# Nanobody substitutions against a SelB winged-helix domain

The target was the fourth winged-helix domain-containing protein of elongation factor SelB from Clostridia.

Target sequence: MLKTRILEKNCYEEAKKLIYDYIKKNGSITAAQWRDLLNTSRKYAVALLENFDSIKLTKRIDDKRVLQD

Starting nanobody, numbered sequentially along the chain: QVQLQESGGGLVQAGGSLRLSCAASERALYTYDFGWFRQAPGREREFLAQIRWLGGSTYYAESVKDRTTISRDNAKNTVYLEMNNLNADDTGIYFCAARDLLDPSTGGRYDYWGQGTQVTVSS

In silico complex, binder last:
């Protein structure tokens, strides 16, 4: 079984909504904040952030992510 | 702004089990942690279990982890607490609570509480 429980389709879509809502409210998010929000390892949290960057949901600026148009 | 309503309390025989429900009135439950707490007369409120709605990861107080299960039902917007092998020390008011993951300024504090449901364990 894959070790990507957060990446299951249903959980992935909810994670996208969560990070969008968080950044919309708070302006930005750090990898540490995202890891804590998911309650998961840093490795998996960063993997999701990289995916969100690649689909142009988020953009990395220094140590933070913001929403990308 | 989540509203919480517990149910399932009442009189339970020692050695038996409780099964509590907490109905949540909110569309974006994935933005919350949900917890169960209890309070016996004259004692401080005690944490029992927590579930993060997104992903379903759980965390339990050490004193009850061997006989306690927290779970959720996505379709019913409901969080459950099951506790087995009850004894008189389990008597108290059981509370469902939630904390908003979108607001980091709360420091992880549970701000939303149900009214509580009484559980009384008889011998």
């Amino acid at each position: 079984m894959l070790k990507t429980r957060i990446l299951e389709k249903n959980c992935y879509e909810e994670a996208k909504k969560l990070i969008y809502d968080y950044i919309k409210k708070n302006g930005s998010i750090t990898a540490a904040q995202w890891r804590d929000l998911l309650n998961t390892s840093r490795k998996y949290a960063v993997a999701l952030l990289e995916n969100f960057d690649s689909i142009k949901l988020t953009k990395r600026i220094d140590d933070k992510r913001v929403l990308q148009d | 702004q989540v509203q919480l309503q517990e149910s399932g309390g009442g009189l339970v025989q020692a050695g038996g089990s409780l099964r509590l429900s907490c109905a949540a009135s909110e569309r974006a439950l994935y933005t919350y942690d949900f917890g169960w707490f209890r309070q016996a007369p004259g004692r401080e409120r005690e944490f029992l279990a927590q579930i993060r709605w997104l992903g379903g990861s759980t965390y339990y107080a050490e004193s009850v982890k061997d006989r306690t299960t927290i779970s959720r039902d996505n379709a019913k917007n409901t969080v459950y607490l099951e506790m087995n092998n009850l004894n008189a020390d389990d008597t108290g008011i059981y509370f469902c609570a939630a904390r908003d993951l979108l607001d980091p300024s709360t420091g992880g504090r549970y701000d939303y509480w149900g009214q509580g449901t009484q559980v009384t364990v008889s011998s």

All structures and binding effects described here were predicted by computation and are not experimental findings.

## Contacts across the CDR loops

The first mutant, T31E/L54F/S105D/T106S, was expected to weaken the complex relative to the starting nanobody, which served as the template. In the template, Thr31 (CDR1) lay against target Leu18, and Leu54 (CDR2) against target Cys11, Glu14 and Ala15. CDR3's Ser105 and Thr106 had no stable partners. Added charge or bulk may have fitted poorly, but the mutant could not be placed reliably and no substitution could be singled out.

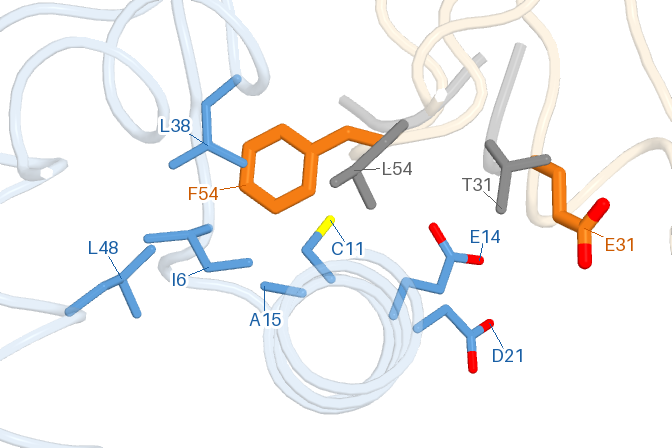
L54F and T31E near target Cys11, Glu14 and Ala15, with old side chains gray, new ones orange and target residues blue. Only one of the repeated predictions is pictured each time, with dashes for its possible hydrogen bonds; only those that persist from model to model count as bonds in the text.

The G55S variant lost predicted affinity. Gly55 in CDR2 had made no lasting target contact, and serine's position was uncertain, so contacts did not explain the loss.

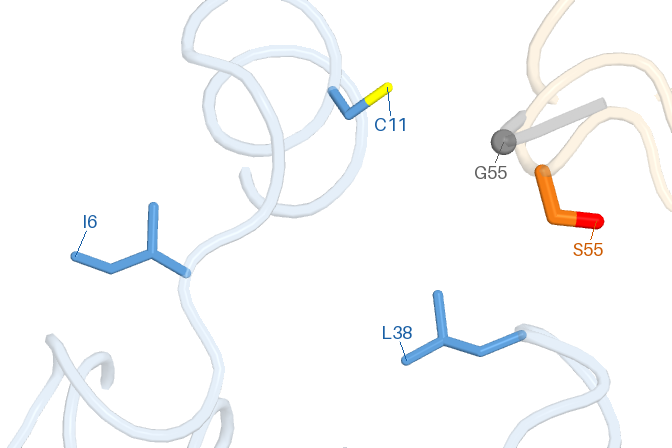
G55S with target Ile6, Cys11 and Leu38.

With the template as the baseline, R52F/L54I/G55S/L102S lowered predicted affinity. Arg52 in CDR2 had hydrogen-bonded to the backbone of target Asp36 and Leu37 and rested on Asn39. Leu102 in CDR3 had packed against target Asp21 and Tyr22, its backbone bonding to Asn26. Phenylalanine cannot donate arginine's bonds and serine offers little packing surface, though no dependable structure confirmed either explanation.

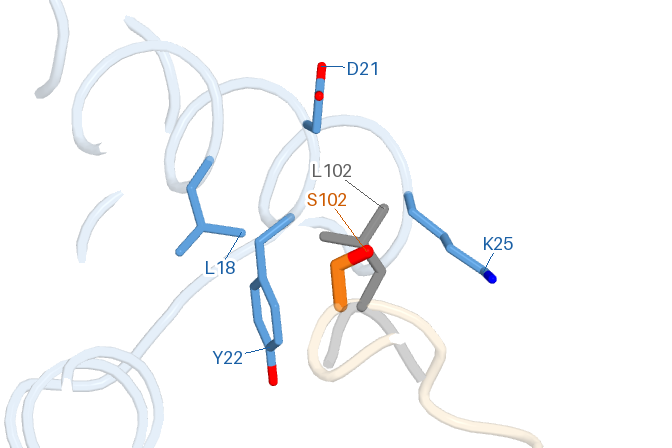
L102S, overlaid on the template's pose, with target Leu18, Asp21, Tyr22 and Lys25.

Modelled binding by the R52V variant trailed that of the template. Its arrangement was unresolved, but valine is short and has no side-chain donor for the backbone of target Asp36 and Leu37. Losing those bonds without compensation was a plausible cost.

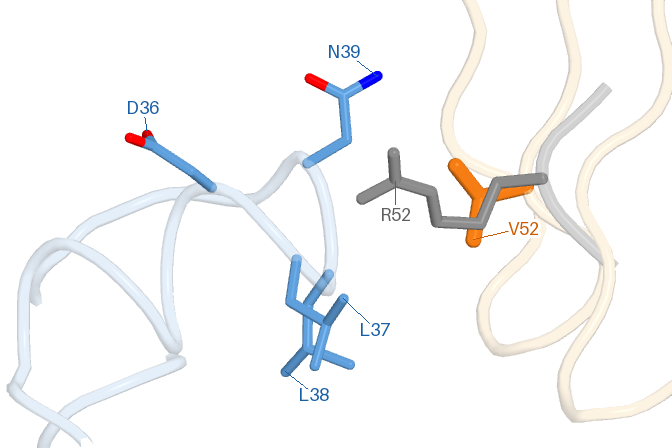
R52V with target Asp36, Leu37, Leu38 and Asn39.

L102D was expected to weaken the complex. No trustworthy pose emerged, but a carboxylate in leucine's place would give up nonpolar packing on target Tyr22 and might be repelled by target Asp21.

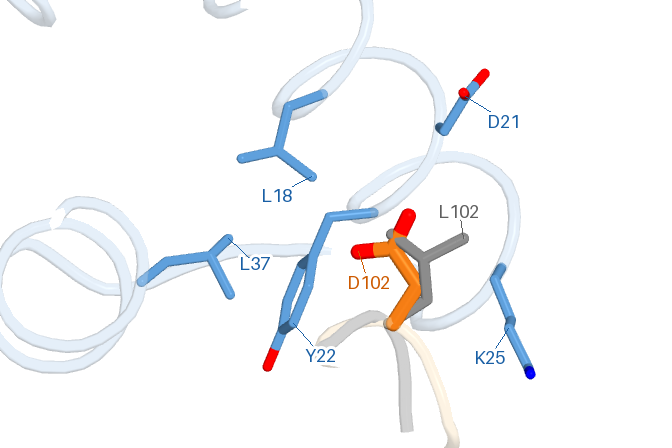
L102D, overlaid on the template's pose, with target Asp21, Tyr22 and Lys25.

The Y30D variant lost computed affinity. Tyr30 in CDR1 had lain along target Glu14, Lys17 and Leu18 on a helix and hydrogen-bonded to Asp21. Aspartate, whose placement was unclear, probably covered less of that surface while bringing negative charge near acidic residues.

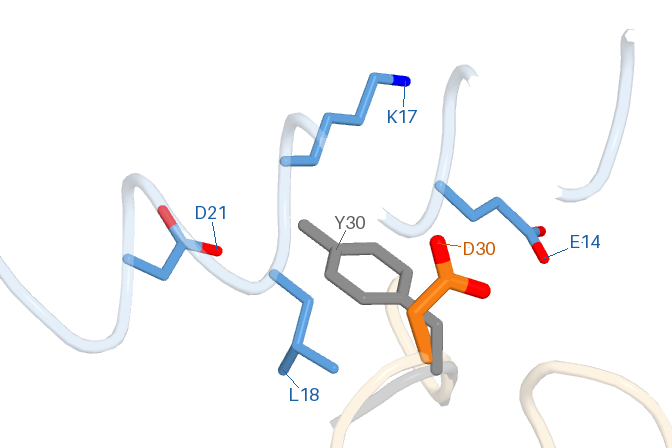
Y30D, overlaid on the template's pose, with target Glu14, Lys17, Leu18 and Asp21.

Against the same baseline, L101R lowered predicted affinity. Leu101 in CDR3 had made a hydrophobic contact with target Leu37. The new geometry was uncertain, but a long, charged side chain may have matched that leucine less well.

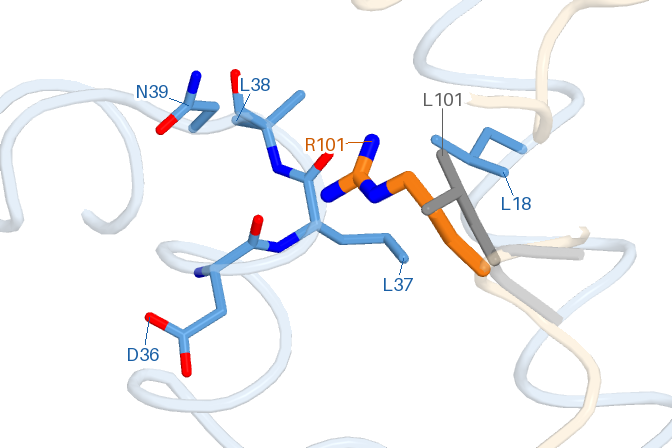
L101R, overlaid on the template's pose, with target Leu18, Asp36 and Leu37.

Predicted binding by T31P/R52Y/G55E/L101F fell short of the template's. These substitutions altered the residues facing target Leu18, Asp36 and Leu37 at once, with proline also constraining the CDR1 backbone. The mutant had no reliable pose, and the cause remained open.

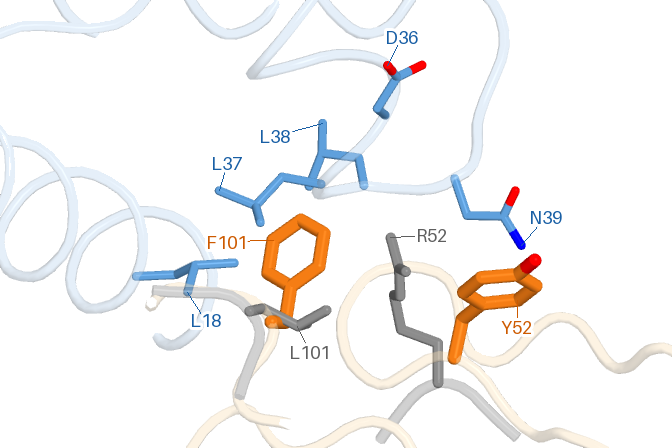
R52Y and L101F, overlaid on the template's pose, with target Asp36, Leu37 and Asn39.

R52K/S57T/L102I/P104E was expected to leave the complex about as strong as before, and the template was kept. Ser57 in CDR2 had hydrogen-bonded to target Asn39, while Pro104 in CDR3 had sat against target Tyr22 and Asn26. Lysine, threonine and isoleucine preserve charge, hydroxyl and hydrophobicity respectively, which may explain the tolerance. Glutamate for proline is more drastic, and its fit could not be established.

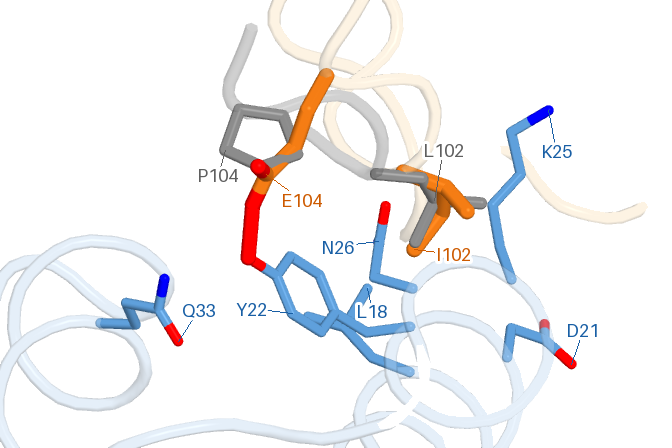
L102I and P104E with target Asp21, Tyr22, Lys25 and Asn26.

The L101Y variant lost modelled affinity. Its contacts were undetermined, but together with L101R it suggested that target Leu37 suited a compact aliphatic partner better than a larger one with a polar tip.

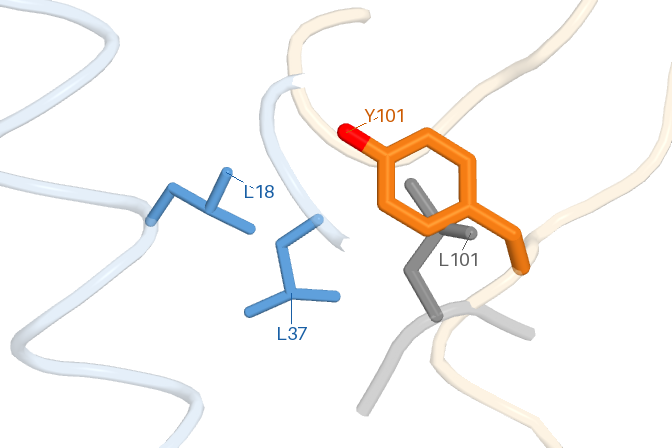
L101Y with target Leu18 and Leu37.

Relative to the template, L54M/G55D/D100N/L101R lowered predicted affinity. Asp100 in CDR3 had formed a salt bridge with target Lys25, which neutral asparagine cannot reproduce. However, L101R had already been unfavorable alone, and without a settled structure the salt bridge's value was unknown.

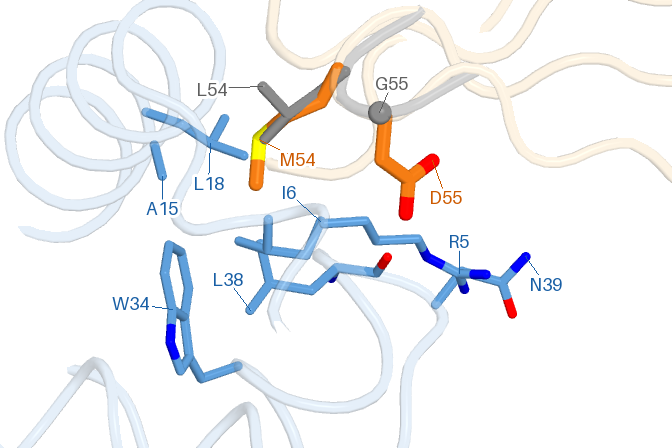
L54M and G55D, overlaid on the template's pose, with target Ile6, Ala15 and Leu38.

Computed binding by L29F/L54F/S57N/R109A trailed the template's. Leu29 (CDR1) and Arg109 (CDR3) had not consistently touched the target. Phenylalanine might have crowded target Ala15, or asparagine disturbed the bond to target Asn39, but the pose was too uncertain to tell.

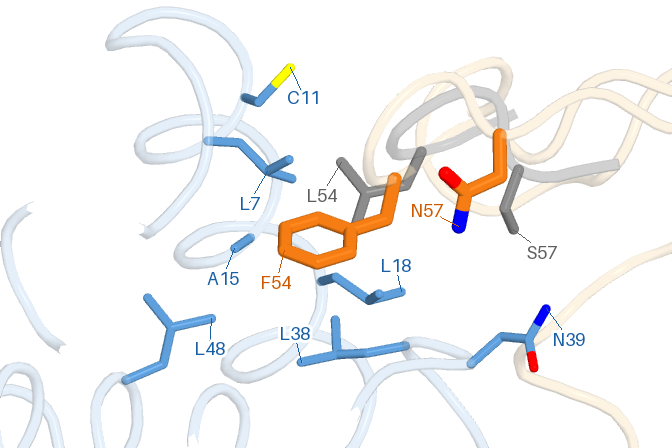
L54F and S57N with target Cys11, Ala15 and Asn39.

Y30I was expected to weaken the complex. Isoleucine is nonpolar but lacks tyrosine's flat ring and the hydroxyl suited to target Asp21. Although this mutant could not be positioned with confidence, both replacements of Tyr30 suggested that ring, hydroxyl or both mattered.

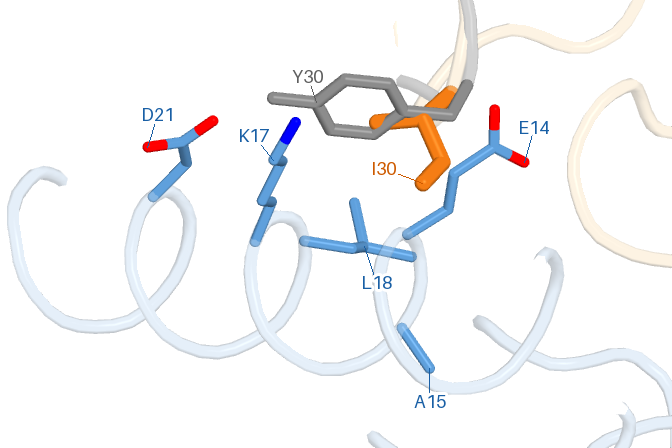
Y30I, overlaid on the template's pose, with target Glu14, Lys17, Leu18 and Asp21.

## CDR3 beside target Lys25

The D103Y variant gained predicted affinity and became the template. Asp103 had only grazed target Lys25, whereas Tyr103 packed against it. Lysine has a long hydrocarbon stem, and covering it with an aromatic ring may have been worth more than a loose charge pairing. The binder's Leu102 also reached target Leu18, while Thr31's packing on Leu18 and Leu102's backbone bond to target Asn26 were lost.

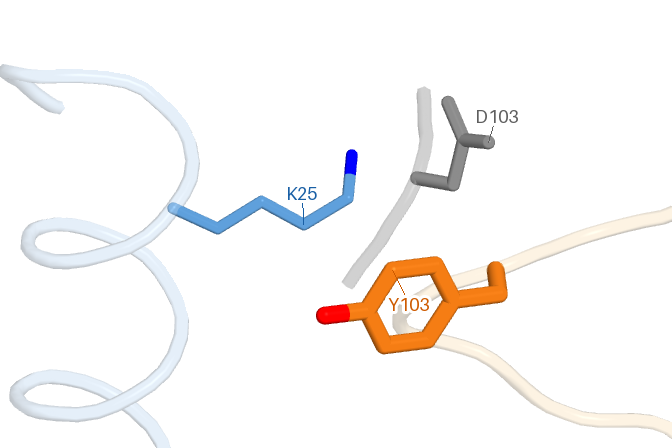
D103Y with target Lys25.

## CDR2 and the surface around target Asn39

With the Tyr103 template as the baseline, G55L greatly raised predicted affinity and was carried forward. Where glycine had offered no side chain, Leu55 settled against target Leu38 and Tyr44, both in helices, and Thr40 in a loop. It probably buried nonpolar surface that had gone unused. Serine is too small and polar to do the same, so its earlier loss had said little about this position's potential.

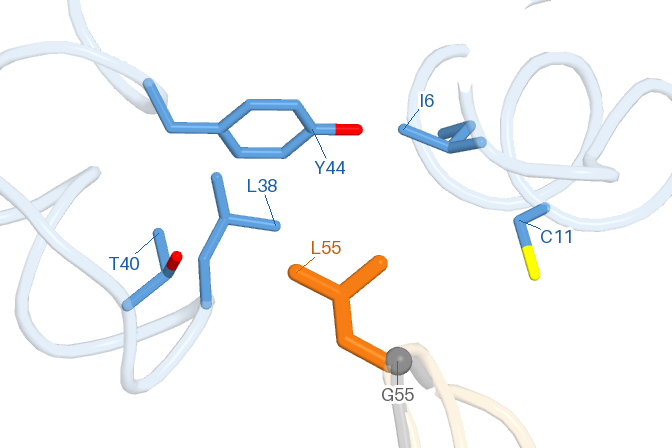
G55L with target Leu38, Thr40 and Tyr44.

Predicted binding by the R52W variant fell far behind that of the Leu55/Tyr103 template, which was retained. Trp52 still rested on target Asn39 but lost arginine's hydrogen bonds to the backbone of Asp36 and Leu37. Binder Thr31 and Leu101 regained packing on target Leu18 and Leu37 respectively, and Ser57 bonded to the Asn39 backbone. In this background, those gains apparently did not compensate.

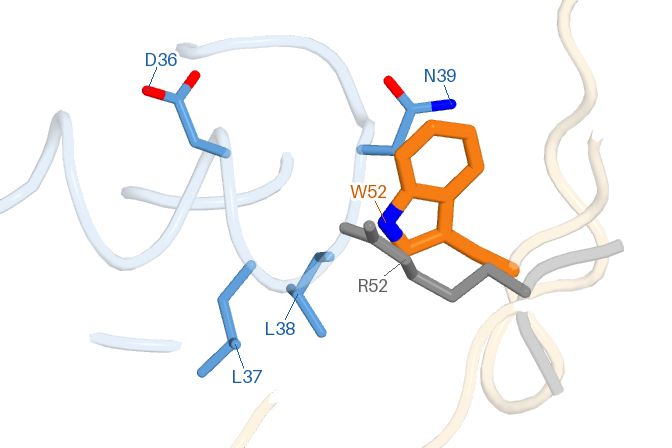
R52W with target Asp36, Leu37, Leu38 and Asn39.

T31H/D33A/R52W/D111Q was expected to strengthen the complex and replaced the template. Trp52 again kept only the contact with target Asn39. His31, like the threonine before it, merely brushed target Leu18, and neither position 33 (CDR1) nor 111 (CDR3) engaged the target before or after. Binder Ser57 bonded to the Asn39 backbone and Leu101 packed on target Leu37. Leu102 picked up target Asp21 but released Leu18 and a backbone bond to Lys25.

These contacts did not explain the reversal. Since R52W alone had been strongly unfavorable, the gain depended on at least one of its companions. Removing two aspartates might have changed charge balance or loop shape, but no mutant isolated that effect.

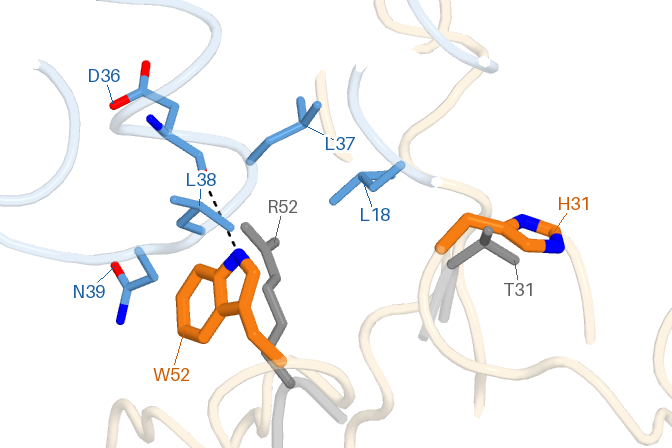
R52W and T31H with target Leu18, Asp36, Leu37 and Asn39.

## The interface as a whole

The best design carried T31H/D33A/R52W/G55L/D103Y/D111Q. It was predicted to bind far better than the starting nanobody, with a confidently modelled interface.

Final sequence: QVQLQESGGGLVQAGGSLRLSCAASERALYHYAFGWFRQAPGREREFLAQIWWLLGSTYYAESVKDRTTISRDNAKNTVYLEMNNLNADDTGIYFCAARDLLYPSTGGRYQYWGQGTQVTVSS

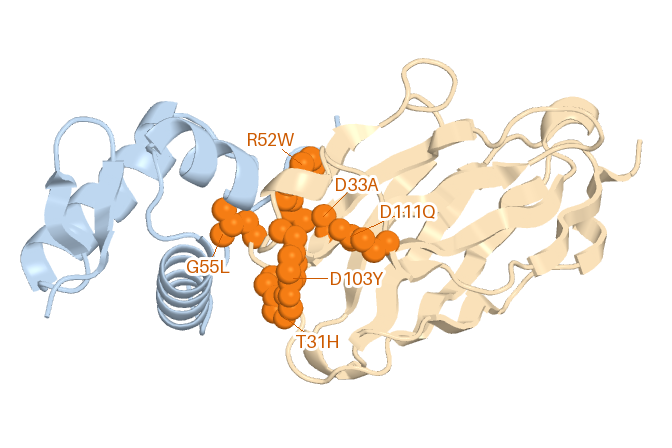
The final complex, with the target pale blue, the binder pale orange and side chains that differ from the start as orange spheres.

The predictions favored broad packing supported by hydrogen bonds. Along the target helix from Glu14 to Asn26, they favored the ring and hydroxyl of binder Tyr30 at Leu18 and Asp21, and an aliphatic residue at 102 beside Tyr22. Target Lys25 preferred Tyr103, which in the final model both packed against it and hydrogen-bonded to it. Binder Leu54 remained on target Glu14 and Ala15, and Pro104 on Tyr22 and Asn26, though neither was tested alone.

Around target Leu37 to Thr40, the predictions favored binder Leu101 on Leu37, the hydroxyl of Ser57 at Asn39 and especially Leu55 on Leu38 and Thr40. Position 52 depended on context: arginine was preferred unless tryptophan came with T31H/D33A/D111Q. The substitutions to avoid, by these predictions, were aspartate at 30 or 102, isoleucine at 30, serine at 55, arginine or tyrosine at 101, and valine or tryptophan introduced alone at 52.